Interviewer: Which surface does the binder cover? The target is an Actinomycetes integral membrane protein of the rhomboid family, possibly just one domain of it, and the design is a 75-residue minibinder.

Target sequence: METQHSDAITRRGTDHAIVYWRPGCPYCEHLLSGLDADDARISLVNIWTDPEAAAFVRSLQDGNELVPTVVVGERVLTAPDGPEVLAALG

Starting design: DLFYKKIRKKLRRKFDKIIKYYEKEVTEKQIKQMKAYIDKMLRKLTNKEILKLSKSLTSDKAARKWVKIDFGFGR

The predicted pose of the binder on its target:
Amino acid sequence: METQHSDAITRRGTDHAIVYWRPGCPYCEHLLSGLDADDARISLVNIWTDPEAAAFVRSLQDGNELVPTVVVGERVLTAPDGPEVLAALG
Amino acid sequence: DLFYKKIRKKLRRKFDKIIKYYEKEVTEKQIKQMKAYIDKMLRKLTNKEILKLSKSLTSDKAARKWVKIDFGFGR
């Protein structure tokens, strides 16, 4: 479900994936094609419209706004594909 | 298929040029991160996705803009 970082972070946990992405990113599109947009376990956060999300990604990726970046609980997945995200959710 | 192999090779060369273009603006750790990301992307994207990417990155300028956007350089 598309939402803001401030909302998505309240759902952070081992059963929830927060997907940080941006429009026009080819690997983001590859990742999203492997996920169900209506999956309640998944939050989609567009860093281009959410400065707090962009800052959070930079804190996780050595100062880079590297997308896609996915957080599942305390795990940070760098440029995962759909199967990798689903595997992290268990 | 030699067609998609050539496209991937051409894209790789474009991205190598871009990394060199930005090398003075980023750390060595960031360069390693950029290279790893580009390598994974070129391996993992399907042939259709690679073709779409190549059509959007037809010039060195377009490719430099793409990397700058994704890695947040120049903010």

Designer: It covers a helical patch bearing the target's P26, Y27 and H30, and a loop running from Q61 to P68. Around these lie the target's R22, W48, R58, A79, D81 and E84. The binder engages mainly through helices 2 and 4. Every structure and outcome I describe is computed, so it is plausible but unconfirmed by measurement.

Interviewer: Call the best design so far the incumbent. Tell me if the binder edit K44->V compromises binding.

Designer: No, predicted binding is intact. In helix 2, K44 rests against target Y27 and forms a salt bridge with target D81. Valine keeps the ring contact but gives up the bridge, which suggests that this charge pair is dispensable. The start remains the incumbent.

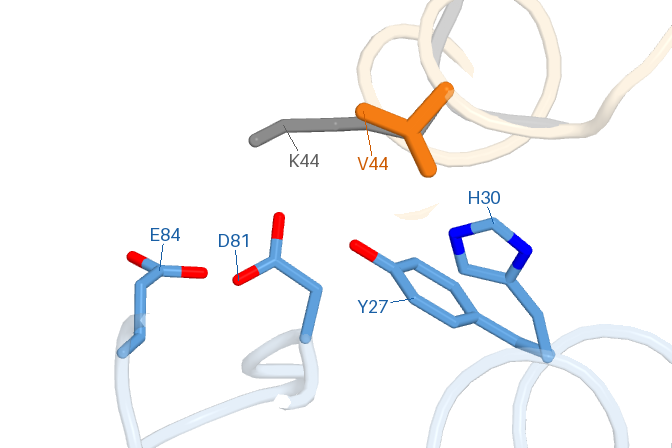
K44->V beside target Y27 and D81, with the old side chain gray, the new one orange and target residues blue. In every panel, a dashed line is a polar contact in that particular model; the description keeps to bonds found in a majority of the models.

Interviewer: Report the expected outcome of K40->R/R75->K relative to the incumbent.

Designer: Likely comparable, so neither edit is kept. In helix 2, R40 preserves the hydrogen bond to the target's A79 backbone and the salt bridge to its E84, while trading packing for a hydrogen bond to its Y27. At the tail, K75 still pairs with target E65. Either positive side chain seems to serve.

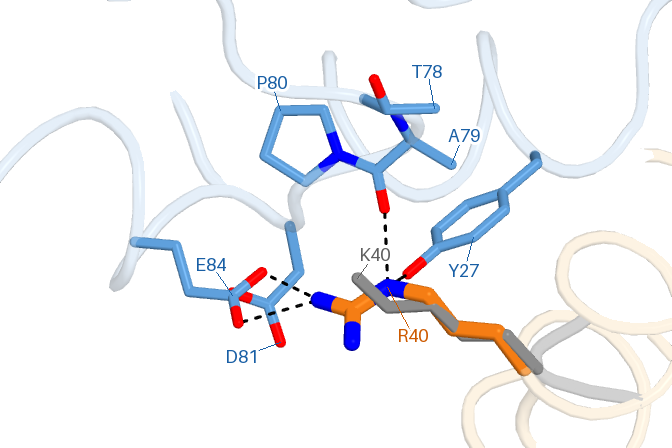
K40->R among target Y27, A79 and E84.

Interviewer: How does I69->V look for binding?

Designer: Unremarkable, with predicted binding unchanged. This helix 4 position leans on target W48 before and after, so isoleucine's extra carbon apparently adds little. The incumbent stays.

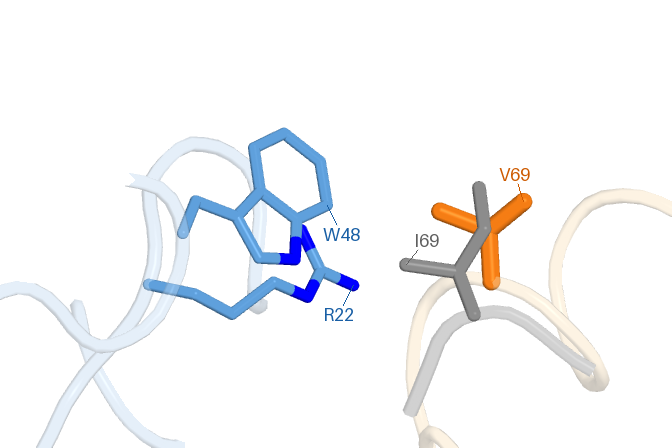
I69->V near target W48 and R22.

Interviewer: Is L45->F/K52->E likely to hurt the interaction?

Designer: No, it is expected to stay the same, and the incumbent stands. In the loop after helix 2, phenylalanine covers target P26, Y27 and H30 as leucine does, plausibly because both are hydrophobic. K52, in helix 3, only grazes target E29, and glutamate there finds no lasting partner.

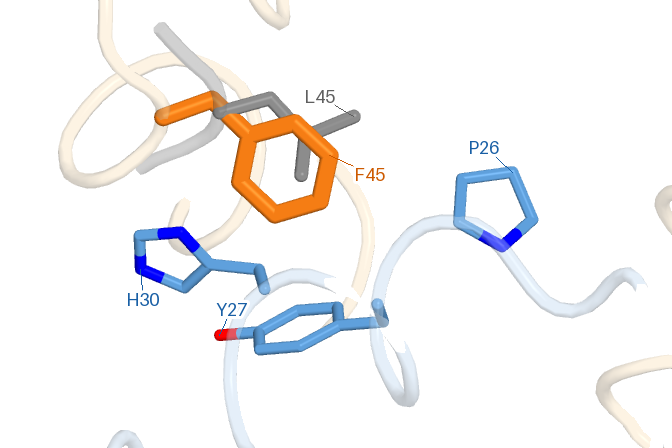
L45->F beside target P26, Y27 and H30.

Interviewer: If Q33->S/L45->Y were made, would binding suffer?

Designer: Yes, predicted binding would suffer. The variant has no reliable placement on the target, so I can only reason from the old contacts. Q33, in helix 2, hydrogen-bonds to target Q61 and N64, which serine may be too short to reach. Tyrosine brings a hydroxyl into leucine's packing site. Either edit could be responsible.

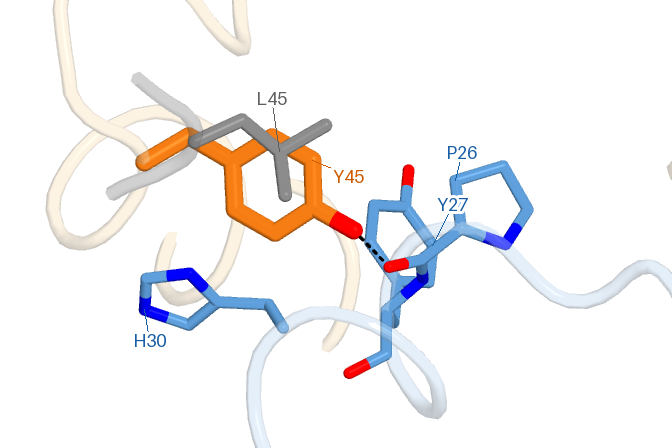
L45->Y with target P26, Y27 and H30.

Interviewer: True or false: the D70->H variant would outperform the incumbent.

Designer: True, it is predicted to, and it becomes the incumbent. In helix 4, aspartate forms a salt bridge with target R22. Histidine holds that arginine through a hydrogen bond and also lies against target C25, so the gain may come from a ring that combines polar bonding with packing. Elsewhere, Q33 gains a hydrogen bond to target D62, and the G72 backbone gains one to target R58.

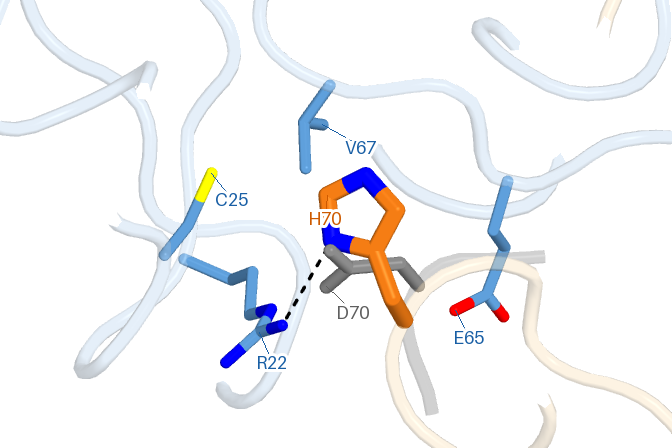
D70->H near target R22 and C25.

Interviewer: Tell me if H70->W/G72->Y compromises binding.

Designer: Yes, modelled binding is severely compromised. Tryptophan meets target L66 instead of the target's R22 and C25. In the tail loop, tyrosine loses glycine's backbone bond to target R58 and makes no stable contact. The binder shifts, perhaps to accommodate the bulk, though I can't separate the two edits.

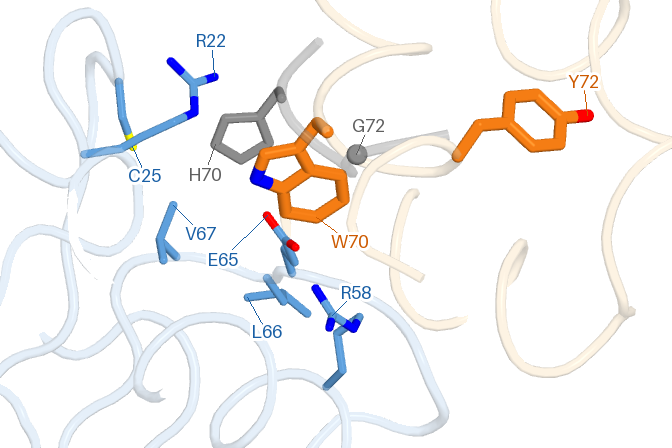
H70->W/G72->Y with target R22, C25, R58 and L66.

Interviewer: What is the expected outcome of L45->W relative to the incumbent?

Designer: Binding is predicted to be greatly impaired. Leucine nestles against target P26 and H30, whereas the tryptophan variant has no dependable bound arrangement. Since phenylalanine is tolerated in an earlier variant, I infer that a double ring exceeds the room available.

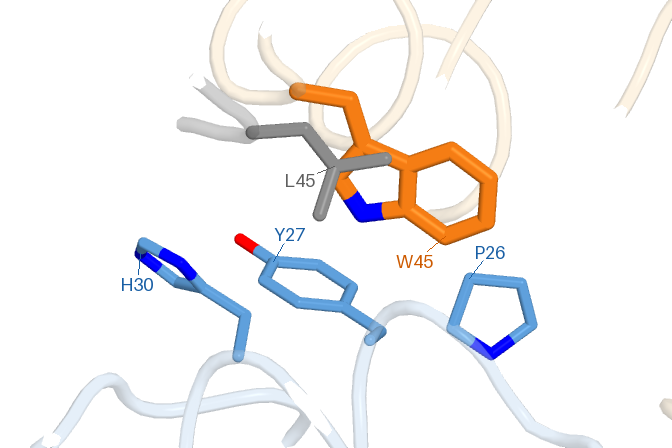
L45->W beside target P26, Y27 and H30.

Interviewer: How does K52->H/G72->W look for binding?

Designer: Very poor; predicted binding deteriorates sharply, and the binder's position becomes uncertain. K52 has only a glancing contact with target E29 to lose, while G72 bonds to target R58. Glycine allows backbone shapes that tryptophan resists, making that edit my suspect, but it isn't isolated.

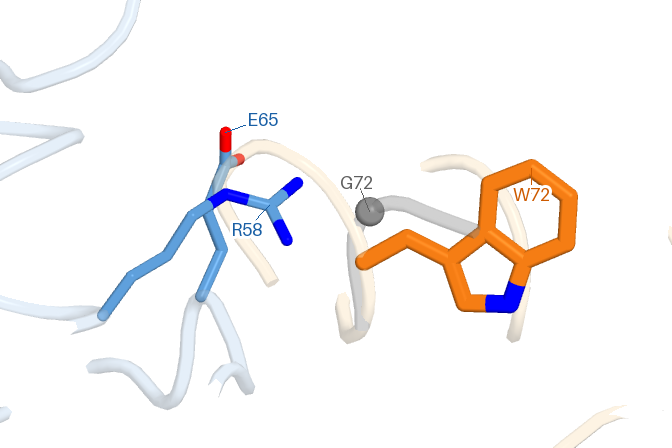
G72->W laid onto the earlier design's pose, near target R58 and E65.

Interviewer: Is K40->S/F73->S likely to hurt the interaction?

Designer: Yes, it is predicted to hurt badly, and no trustworthy complex emerges. Serine lacks the length and charge with which K40 reaches the target's A79 backbone and E84. F73, in the tail, only brushes target N64, though its ring might support the binder's own fold. Both losses could matter.

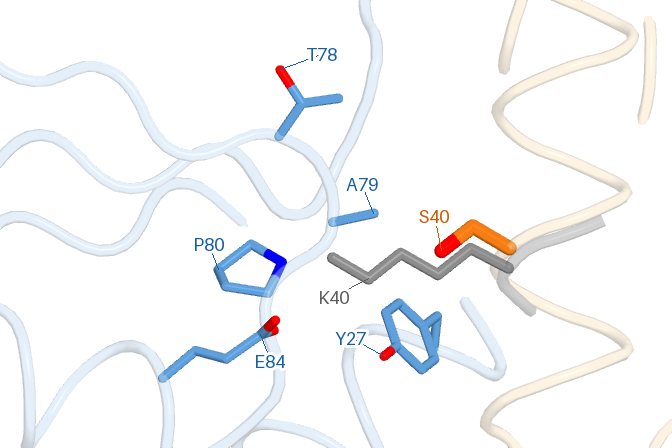
K40->S near target A79 and E84.

Interviewer: If F71->M were made, would binding suffer?

Designer: Yes, it would be expected to suffer. In the incumbent, this helix 4 ring only skims target N64 and E65, and methionine's contact is similarly faint. Other contacts rearrange, with W66 leaving target P26, but some are gained too, so they offer no clear explanation.

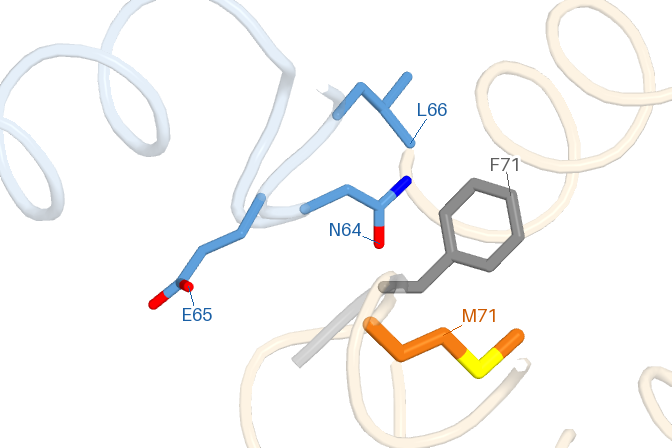
F71->M alongside target N64, E65 and L66.

Interviewer: True or false: K29->Y would beat the incumbent in binding the target.

Designer: False, it is predicted to underperform by a wide margin. In helix 2, K29 both touches target D62 and pairs with its negative charge. Tyrosine keeps the touch without the salt bridge, and the hydrogen bonds from Q33 to target D62 and from G72 to target R58 disappear. Positive charge appears to matter here.

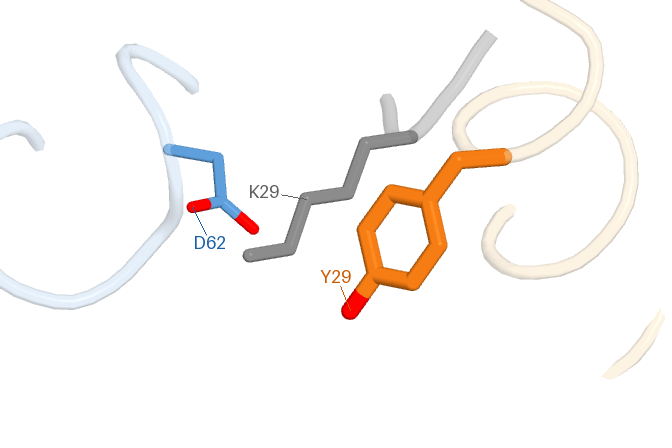
K29->Y next to target D62.

Interviewer: Tell me if L45->S compromises binding.

Designer: Yes, computed binding is heavily compromised, with no convincing placement. A small polar serine presumably can't replace leucine's hydrophobic cover over target P26 and H30. Taken with tryptophan, this suggests that a side chain here can be too small as well as too large.

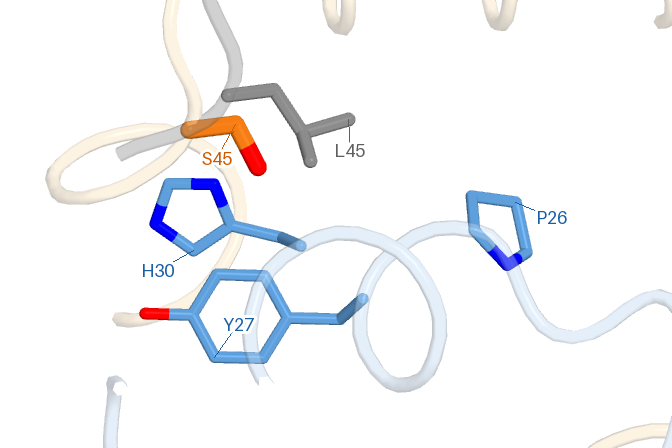
L45->S with target P26, Y27 and H30.

Interviewer: Report the expected outcome of G72->D/R75->F.

Designer: Likely impaired relative to the incumbent. Aspartate keeps the backbone bond to target R58 and adds a salt bridge to it, but also sits near the negative target E65. Phenylalanine abandons R75's bridge to that glutamate. The tail may now be too negative for this surface, although the edits' separate effects are unknown.

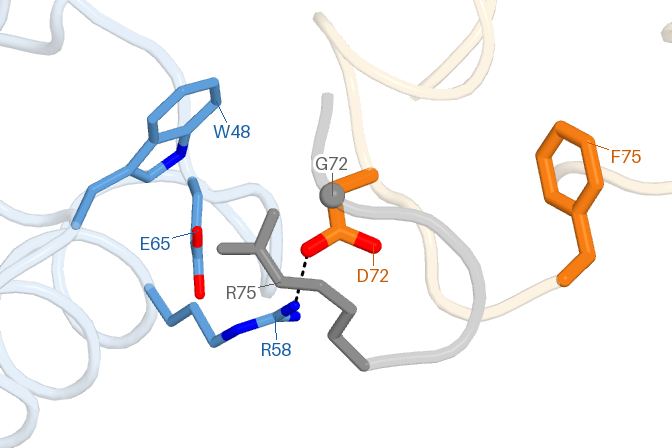
G72->D/R75->F near target R58 and E65.

Interviewer: How does R75->E look on its own?

Designer: Poor; modelled binding deteriorates. The salt bridge to target E65 goes, and the new glutamate settles on nothing. Repulsion between like charges is a reasonable reading, consistent with lysine being tolerated here and the phenylalanine variant falling behind.

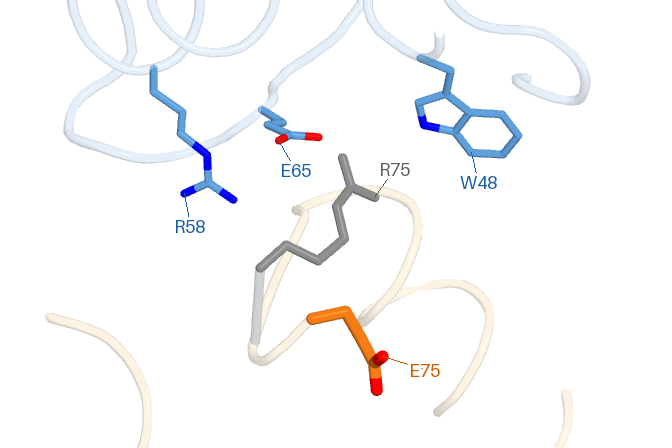
R75->E with target W48, R58 and E65.

Interviewer: Is F71->L likely to hurt the interaction?

Designer: Yes, the prediction is that it does. Like methionine, leucine makes only light contact with target G63, N64 and E65, and here the neighbouring H70 comes away from target C25. With both replacements falling short, the aromatic ring may help position this end of helix 4.

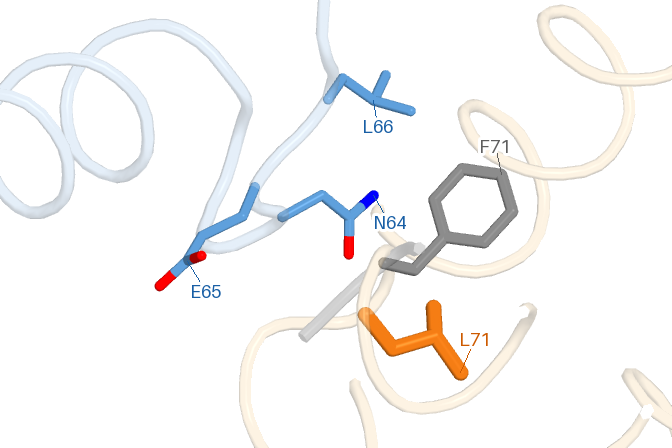
F71->L alongside target N64, E65 and L66.

Interviewer: If Y37->H were made, would binding suffer?

Designer: Yes, predicted binding would suffer greatly. From helix 2, tyrosine lies across target L66, V67 and A79 and hydrogen-bonds to that valine's backbone. Histidine still meets target L66 and A79 but loses both links to the valine. Its shorter ring probably can't reach where tyrosine's hydroxyl does.

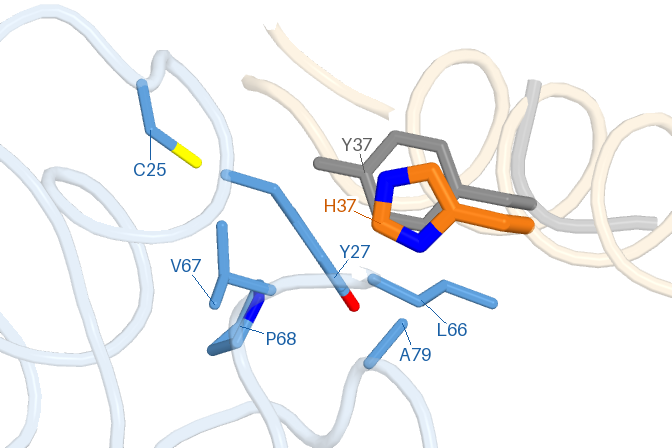
Y37->H among target L66, V67 and A79.

Interviewer: True or false: M34->I/F73->L would outperform the incumbent.

Designer: True, as predicted, and both edits join H70 in the new incumbent. Position 34 in helix 2 and position 73 in the tail each just brush target N64, before and after. The changes lie elsewhere: the Q30 backbone bonds to target N64, the F71 backbone bonds to that of target E65, and K40 rests on target Y27, while hydrogen bonds to target D62 are lost. The binder may seat better, but neither edit can take the credit alone.

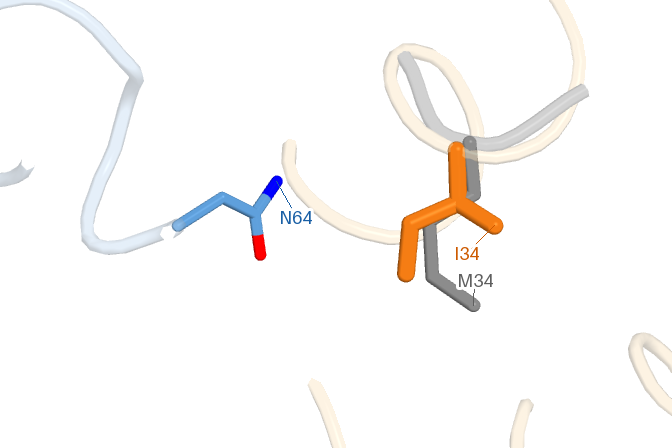
M34->I next to target N64.

Interviewer: Tell me if I18->A compromises binding.

Designer: It doesn't; it is predicted to strengthen it, and the edit is kept. Neither side chain at this helix 1 position makes lasting contact with the target, and Y37 loses its packing against target Y27, so the contacts don't explain the gain. Alanine favors helices, which makes an effect on the binder's fold conceivable.

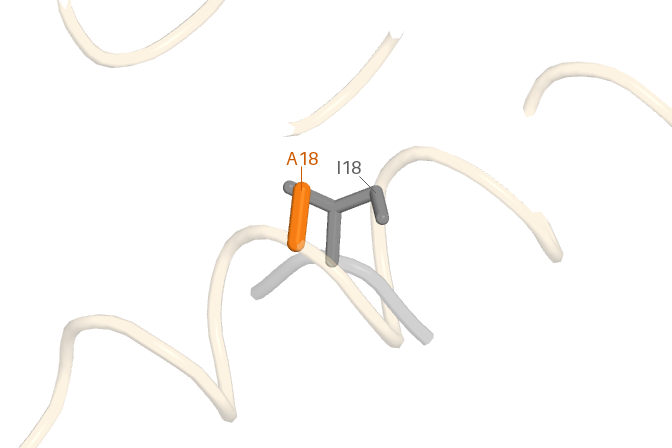
I18->A, with no target residue close enough to be drawn.

Interviewer: Which design is best overall?

Designer: The one carrying I18->A/M34->I/D70->H/F73->L, which is predicted to be far better than the start.

Its sequence: DLFYKKIRKKLRRKFDKAIKYYEKEVTEKQIKQIKAYIDKMLRKLTNKEILKLSKSLTSDKAARKWVKIHFGLGR

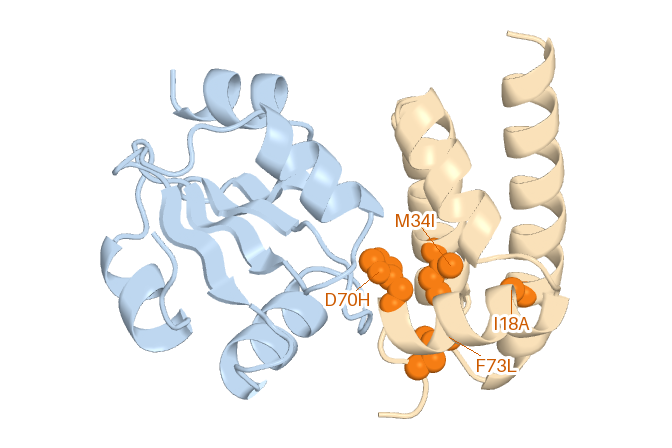
The whole final complex, with the target pale blue, the binder pale orange and side chains that differ from the start as orange spheres.

Interviewer: What does this target want from a binder?

Designer: The predictions favor tyrosine at 37 to reach the target's V67 backbone, a hydrophobic residue such as leucine or phenylalanine at 45 over its P26 and H30, and histidine at 70 against its R22 and C25. They favor positive side chains at 29 and 75, facing target D62 and E65. Paired edits suggest, less firmly, keeping a positive residue at 40 for target E84, glutamine at 33 for target Q61 and N64, and glycine at 72. Where direct contact is light or absent, they prefer phenylalanine at 71, alanine at 18, and isoleucine at 34 together with leucine at 73. Positions 44 and 69 tolerate valine.

They argue against serine or tryptophan at 45, shortening Y37 to histidine, replacing the ring at 71, and removing the positive charge at 29 or 75. Bulky aromatics at 72 are probably best avoided as well.